Researcher: The target is a TlpA family protein disulfide reductase from Gammaproteobacteria: MINPVRKLLSLGLVLLLSACGGNSWQDQHGNSITEEELSGRPMLVNYWAEWCGPCRDELPELNALAEARPDVAVLGINFDGIDGDALTQLSDEMGIRFPVLGKDFADTMQLEHPQVLPTTYLLDEQGQVIRTLQGPQDEAALLAALSEADRAP

The starting nanobody, numbered sequentially along its chain, is: EVQLVESGGGLVQAGGSLRLFCAASGFTPNIPIMAWLRQAPGKRREWVAMIDRDLNAKYADSVKDRFTISRDNAKNTVSLQMNSLKPEDTAIYFCAAIELLRTGGGMLRIHWGQGTQVTVSS

Predicted starting complex, target first:
């Protein structure tokens, strides 16, 4: 007969490994964004900077997309690595209405630091980059990129 | 061919001064932003100072009041005067030029130099 204590320990270990597998990150307002919340959603990760005029021009389009498509995770990363209260203030001044995450998220998702701004990465639900969009995008271009990704494996 | 050539790095005693210089060539005449960054051993590259075409400068808090960035718009050159140097200023210093590209609805391309070593001994 299999030892019932060994069965319980094995089940407990499996549950613990599942619980330890989730990452979380903080946005510019201290809200927690978890890997579970992002799971199963395509992601648009937008790199931006204060000094980037074309970034300012596209942010309303990203805000609009985030509102129109709640199934898509629209996320920002500050190119200069600004964090803390400075990031909060700057994100608000830029009019960003979606979560802005940091280098810990970028590293976890293995995002290359872009050489062009703005740059928007499209990630599949497994966190793999499947498109790189360079330069400012409007909502129609973002929707087209998302539609093409739905057809890809 | 876009090129950024840094010079002026070297070894200096704490409390000393250095002036870094960067010449940018191969760009169209109008570079909106020029900048200096640094990377200390085992640390990420960080912004030190940046300057726009109107000569508005911004500085990292760690170098404020000790470093001065300046640029010559006609020559596309940028310099960094570093005073009151401390051992924690030891790093590779990189020049950056931010180019406006008119394709794709306008986008900014960031170009980096090769870097110049600054070492501040105690």
């Amino acid at each position: 007969m299999i030892n019932p204590v060994r069965k319980l320990l094995s089940l407990g270990l499996v549950l613990l490994l599942s619980a330890c597998g989730g990452n979380s990150w903080q946005d510019q307002h201290g809200n927690s964004i978890t890997e579970e919340e992002l799971s199963g959603r395509p992601m648009l990760v937008n790199y931006w900077a204060e000094w980037c005029g074309p970034c300012r021009d596209e942010l309303p389009e990203l805000n609009a997309l985030a509102e129109a498509r709640p199934d898509v995770a629209v996320l920002g990363i500050n190119f200069d690595g600004i964090d803390g209260d400075a990031l909060t203030q700057l994100s608000d001044e830029m009019g960003i209405r979606f979560p802005v995450l940091g280098k810990d998220f970028a590293d976890t998702m293995q995002l290359e630091h872009p050489q062009v701004l703005p740059t928007t990465y499209l990630l599949d639900e497994q966190g793999q980059v499947i498109r790189t969009l360079q330069g400012p995008q409007d909502e129609a271009a973002l929707l087209a990129a998302l539609s093409e990704a739905d057809r890809a494996p | 061919e876009v090129q950024l050539v840094e010079s002026g790095g070297g070894l200096v005693q704490a409390g000393g001064s250095l002036r870094l210089f960067c010449a940018a060539s191969g760009f169209t005449p109008n570079i909106p932003i020029m900048a200096w960054l640094r990377q200390a051993p085992g640390k990420r590259r960080e912004w030190v100072a940046m300057i726009d075409r109107d000569l508005n400068a911004k500085y990292a808090d760690s170098v404020k009041d000790r470093f001065t960035i300046s640029r010559d718009n006609a020559k596309n050159t940028v310099s960094l005067q570093m005073n009151s140097l401390k051992p924690e200023d030891t790093a590779i210093y990189f020049c950056a030029a931010i180019e406006l590209l008119r394709t794709g609805g306008g986008m900014l391309r960031i170009h980096w130099g090769q870097g110049t070593q600054v070492t501040v001994s105690s």

Modeller: All structures and outcomes here come from computation, not measurement.

Researcher: What happens with the binder swaps Ile33 to Val and Ile98 to Arg?

Modeller: Predicted affinity is lower. Both isoleucines, in CDR1 and CDR3 respectively, rest against target Trp51. The variant has no reliable pose, but shortening one and charging the other plausibly weakens that hydrophobic contact.

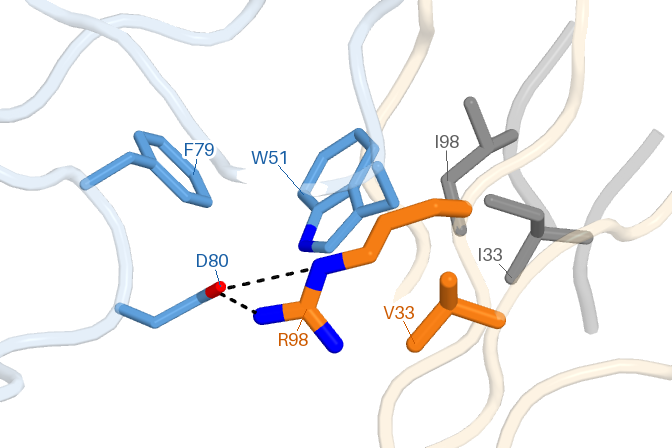
Ile98 to Arg and Ile33 to Val near target Trp51, with old side chains gray, new ones orange and target residues blue. Throughout, dashed lines are the polar contacts of just the one model drawn; only those that persist from model to model count as bonds in the text.

Researcher: And Ile33 to Val with Arg109 to Gly?

Modeller: This is predicted to bind more weakly than the start. Arg109 in CDR3 lies against target Val116. Glycine removes that side chain and may loosen the loop, though the new pose is uncertain.

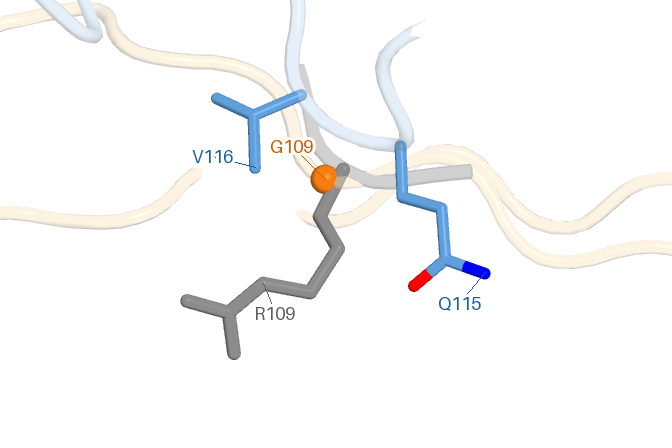
Arg109 to Gly beside target Gln115 and Val116.

Researcher: What about Gly106 to Gln and Ile110 to Phe, both in CDR3?

Modeller: Predicted affinity drops. Gly106 only grazes the target, whereas Ile110 nestles among target Trp51, Phe79, Val116 and Leu117, with a backbone hydrogen bond to Gln115. Extra bulk may fit poorly, but the variant cannot be placed confidently.

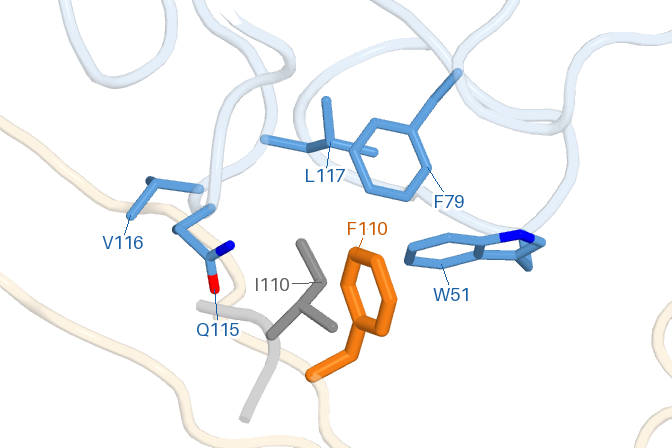
Ile110 to Phe among target Trp51, Phe79 and Leu117.

Researcher: Leu100 to Asn with Leu108 to Phe, in the same loop?

Modeller: Binding is predicted to be weaker. Leu100 has no lasting contact, but Leu108 sits against target Trp51, Cys52 and Pro54, its backbone hydrogen-bonded to that of Leu117. No dependable pose emerges; perhaps a rigid ring is too large there.

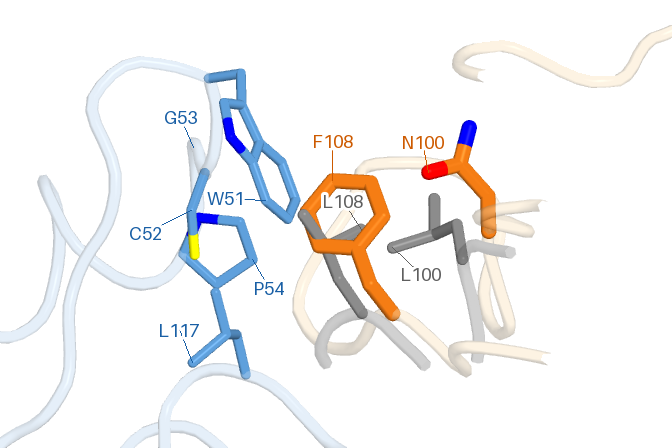
Leu108 to Phe and Leu100 to Asn, with target Trp51, Cys52 and Pro54.

Researcher: How do Pro32 to Ala and Arg109 to Glu fare?

Modeller: Predicted affinity is much higher, and this becomes the current lead. Position 32 in CDR1 makes no stable contact either way, and Glu109 lies against target Val116 as arginine did. The contacts don't explain the gain. Reversed charge or a freer CDR1 could contribute.

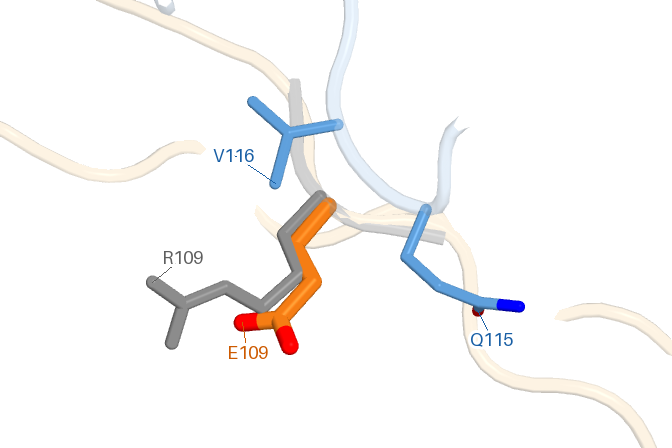
Arg109 to Glu beside target Gln115 and Val116.

Researcher: From there, Ile33 to Leu and Leu108 to Ile?

Modeller: That variant is predicted to bind far more weakly, with no trustworthy pose. Ile33 only brushes target Trp51 in the current lead, while Leu108 is closely engaged. Isoleucine branches nearer the backbone, which might disturb the fit against target Trp51, Cys52 and Pro54.

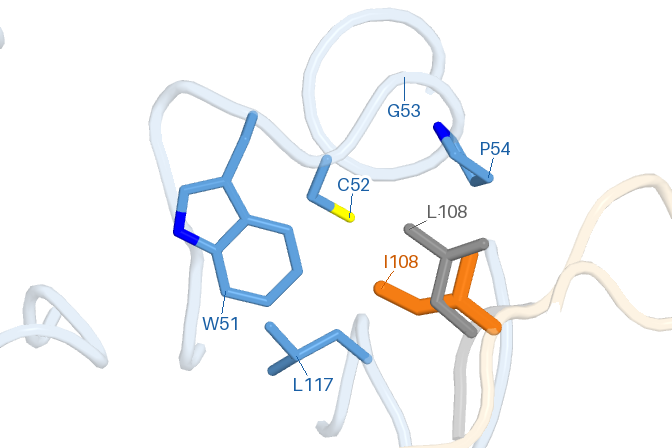
Leu108 to Ile beside target Trp51, Cys52 and Pro54.

Researcher: What about Ile98 to Phe and Leu108 to Gln?

Modeller: Predicted affinity falls sharply. Both original residues touch target Trp51. The new arrangement is uncertain, but a ring at 98 could crowd that patch, and a polar amide at 108 probably covers it poorly.

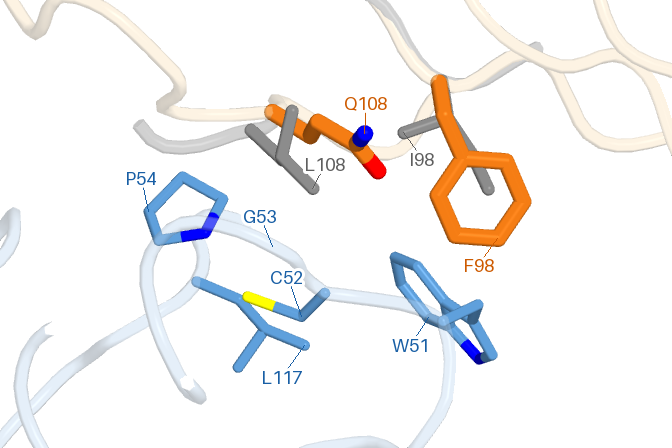
Leu108 to Gln and Ile98 to Phe, overlaid on the earlier pose, near target Trp51 and Pro54.

Researcher: And Gly104 to Arg with Gly106 to Asn?

Modeller: Predicted affinity is essentially unchanged, so neither swap is kept. Both CDR3 positions skim the area around target Pro136 before and after, suggesting room for side chains but little to grip.

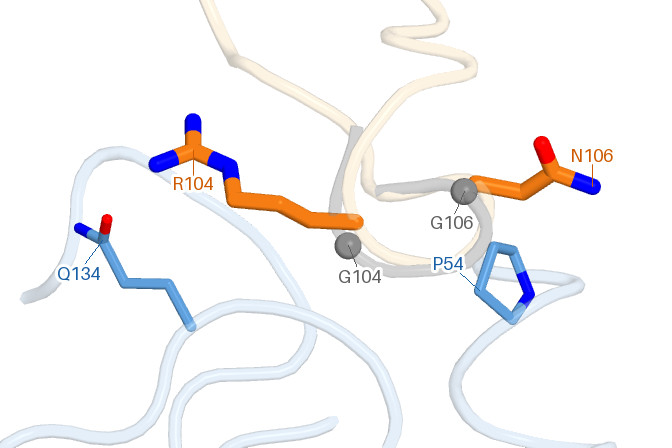
Gly106 to Asn and Gly104 to Arg near target Pro54 and Gln134.

Researcher: What do Asn56 to Ser and Met107 to Ala do?

Modeller: The variant is predicted to bind more tightly and becomes the current lead. Position 56 in CDR2 has no persistent contact in either form. Met107 in CDR3 leans on target Val116, Gln134 and Gly135, whereas alanine only grazes that area. A smaller residue may let the loop settle, but the two swaps cannot be separated.

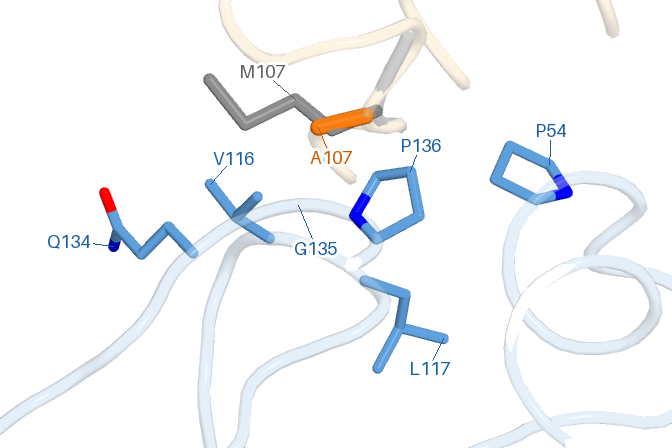
Met107 to Ala near target Val116, Gln134 and Gly135.

Researcher: Then Ala107 to Met with Ile110 to Phe?

Modeller: Predicted affinity is much lower. Methionine regains its earlier contacts. Phe110 keeps isoleucine's contacts and backbone hydrogen bond, and adds packing against target Gln115 and Val116. No lost contact explains the drop, so the added bulk may strain the fit.

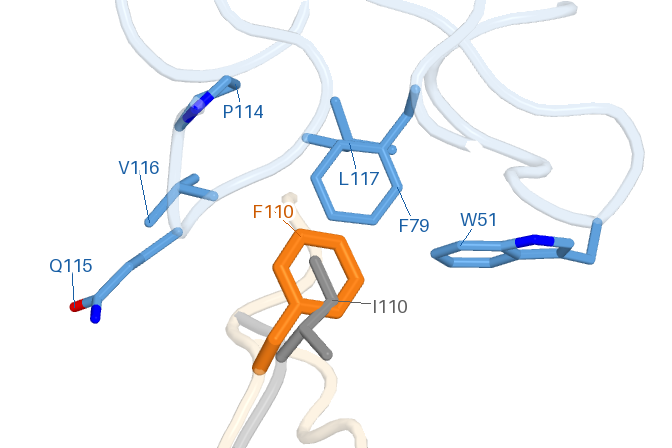
Ile110 to Phe among target Trp51, Phe79, Gln115 and Val116.

Researcher: How about Met50 to Phe and Gly105 to Leu?

Modeller: Far weaker binding is predicted. Position 50 in CDR2 still presses on target Trp51, and Leu105 in CDR3 brushes target Gly135 as well as the Pro136 that glycine grazed. Binder Arg44 even gains a salt bridge to target Asp83, so the contacts leave the loss unexplained.

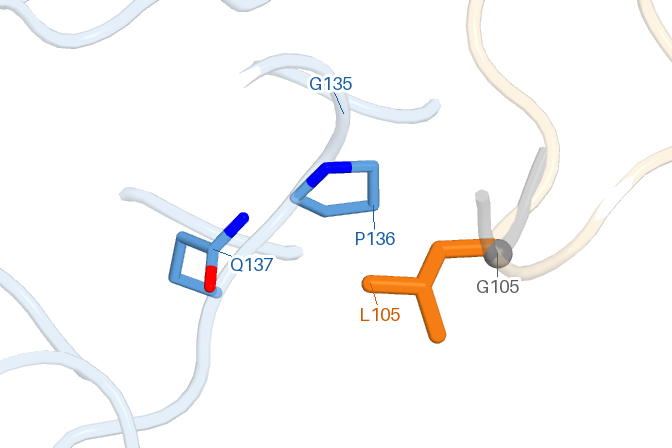
Gly105 to Leu near target Gly135, Pro136 and Gln137.

Researcher: Leu100 to Tyr with Ile110 to Phe?

Modeller: This is predicted to bind much more weakly. Tyr100 gains only a glancing contact with target Pro54. Phe110 retains target Trp51, Phe79 and the Gln115 hydrogen bond but loses Leu117. Every variant with Phe110 fares worse, suggesting isoleucine fits better, although that swap never appears alone.

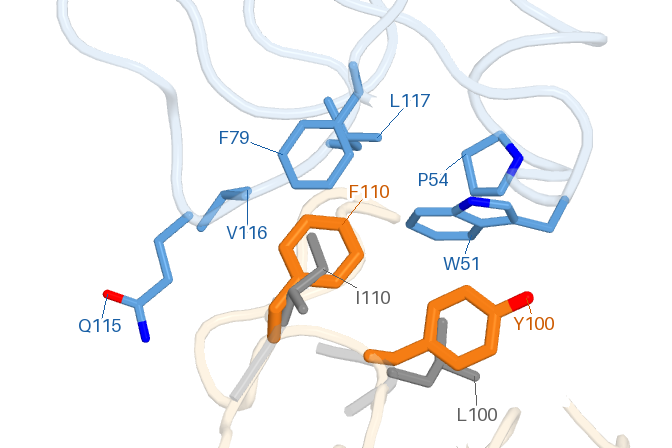
Ile110 to Phe and Leu100 to Tyr, with target Trp51, Pro54, Phe79 and Leu117.

Researcher: What follows from Leu101 to Phe and Ala107 to Trp?

Modeller: Predicted affinity is lower. Position 101 in CDR3 makes no consistent contact either way. Trp107 rests on target Val116, which alanine only skimmed. Binder Ile110 also reaches that valine, and binder Arg44 pairs with target Asp83. These additions don't account for the decline, though bulk at 107 may be unwelcome.

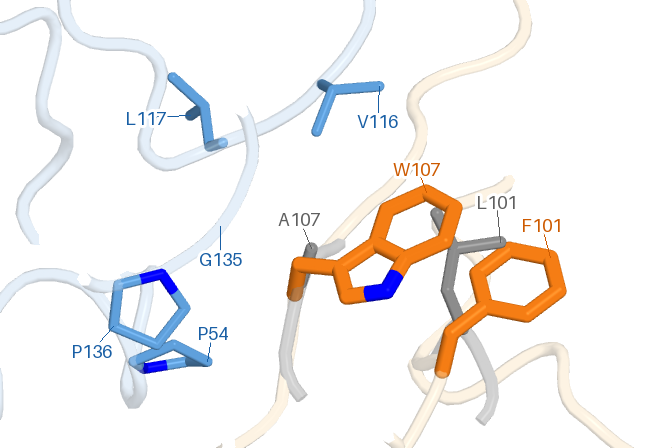
Ala107 to Trp and Leu101 to Phe near target Pro54, Val116 and Pro136.

Researcher: And Ile98 to Trp with Leu108 to Tyr?

Modeller: Predicted affinity is far lower. Two aliphatic residues touching target Trp51 become large aromatics. Crowding is plausible, but there is no reliable pose to show it.

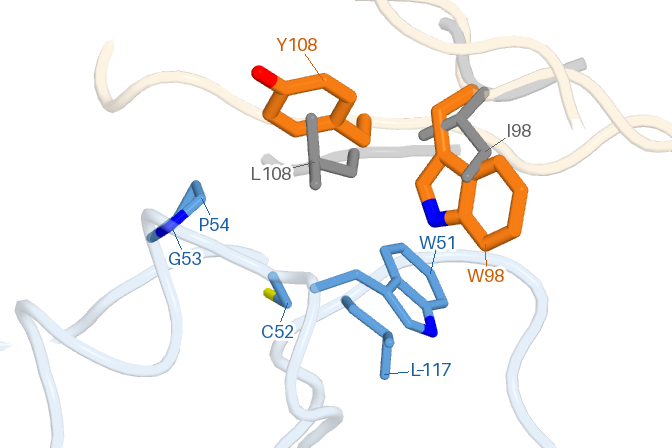
Leu108 to Tyr and Ile98 to Trp, overlaid on the earlier pose, near target Trp51, Cys52 and Pro54.

Researcher: What if Leu108 to Tyr comes with Ala107 to Tyr?

Modeller: It too is predicted to bind far more weakly, and its placement is unresolved. Adjacent rings replace a lightly touching alanine and a well-seated leucine, possibly pushing the backbone away from target Leu117.

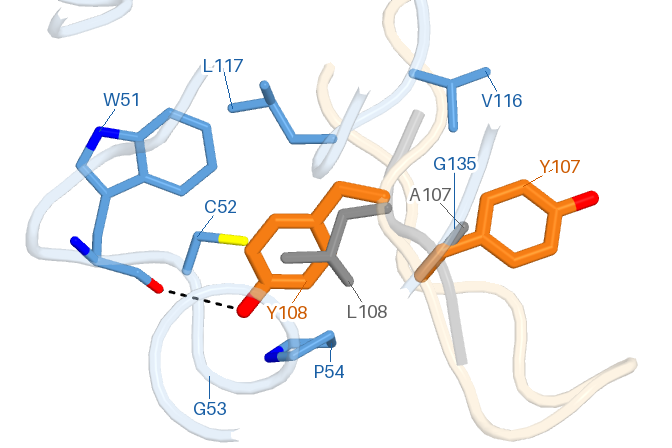
Leu108 to Tyr and Ala107 to Tyr near target Trp51, Pro54 and Leu117.

Researcher: How about Ala107 to Asn and Glu109 to Leu?

Modeller: Predicted affinity drops steeply. In the current lead, Ala107 skims target Val116 and Glu109 rests against it. The variant has no clear pose, so either the larger polar residue at 107 or the lost charge at 109 could be responsible.

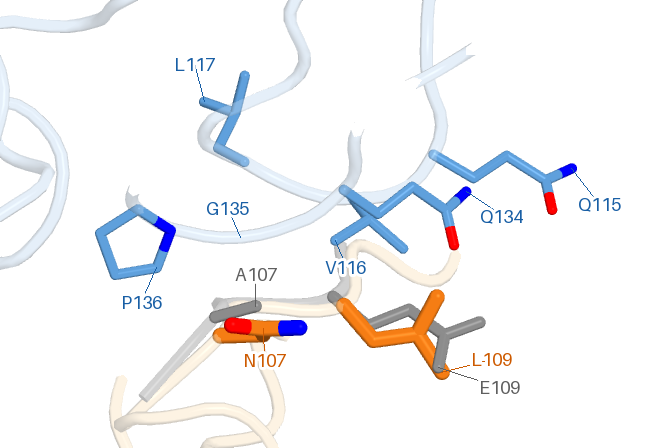
Ala107 to Asn and Glu109 to Leu near target Gln115, Val116 and Gly135.

Researcher: Which design is best overall?

Modeller: The one carrying Pro32 to Ala, Asn56 to Ser, Met107 to Ala and Arg109 to Glu. It is predicted to bind much more tightly than the start, with moderate confidence in its interface: EVQLVESGGGLVQAGGSLRLFCAASGFTPNIAIMAWLRQAPGKRREWVAMIDRDLSAKYADSVKDRFTISRDNAKNTVSLQMNSLKPEDTAIYFCAAIELLRTGGGALEIHWGQGTQVTVSS

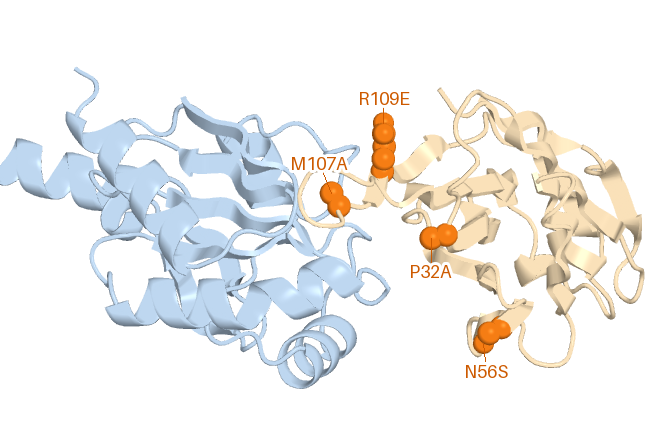
The whole final complex, with the target pale blue, the binder pale orange and side chains that differ from the start as orange spheres.

Researcher: What does this target want from a binder?

Modeller: The predictions favor a hydrophobic cradle around target Trp51, formed by binder Trp47, Met50, Ile98, Leu108 and Ile110. Framework Trp47 also hydrogen-bonds to target Asp80, while the backbones of Leu108 and Ile110 pair with target Leu117 and Gln115.

They favor keeping leucine at 108, isoleucine at 98 and 110, and methionine at 50, with a small alanine at 107 and glutamate at 109. They disfavor aromatic replacements at 50, 98, 107, 108 and 110, and polar ones at 98 and 108. Because the swaps come in pairs, each preference is an inference, but fit appears to matter more than added contact.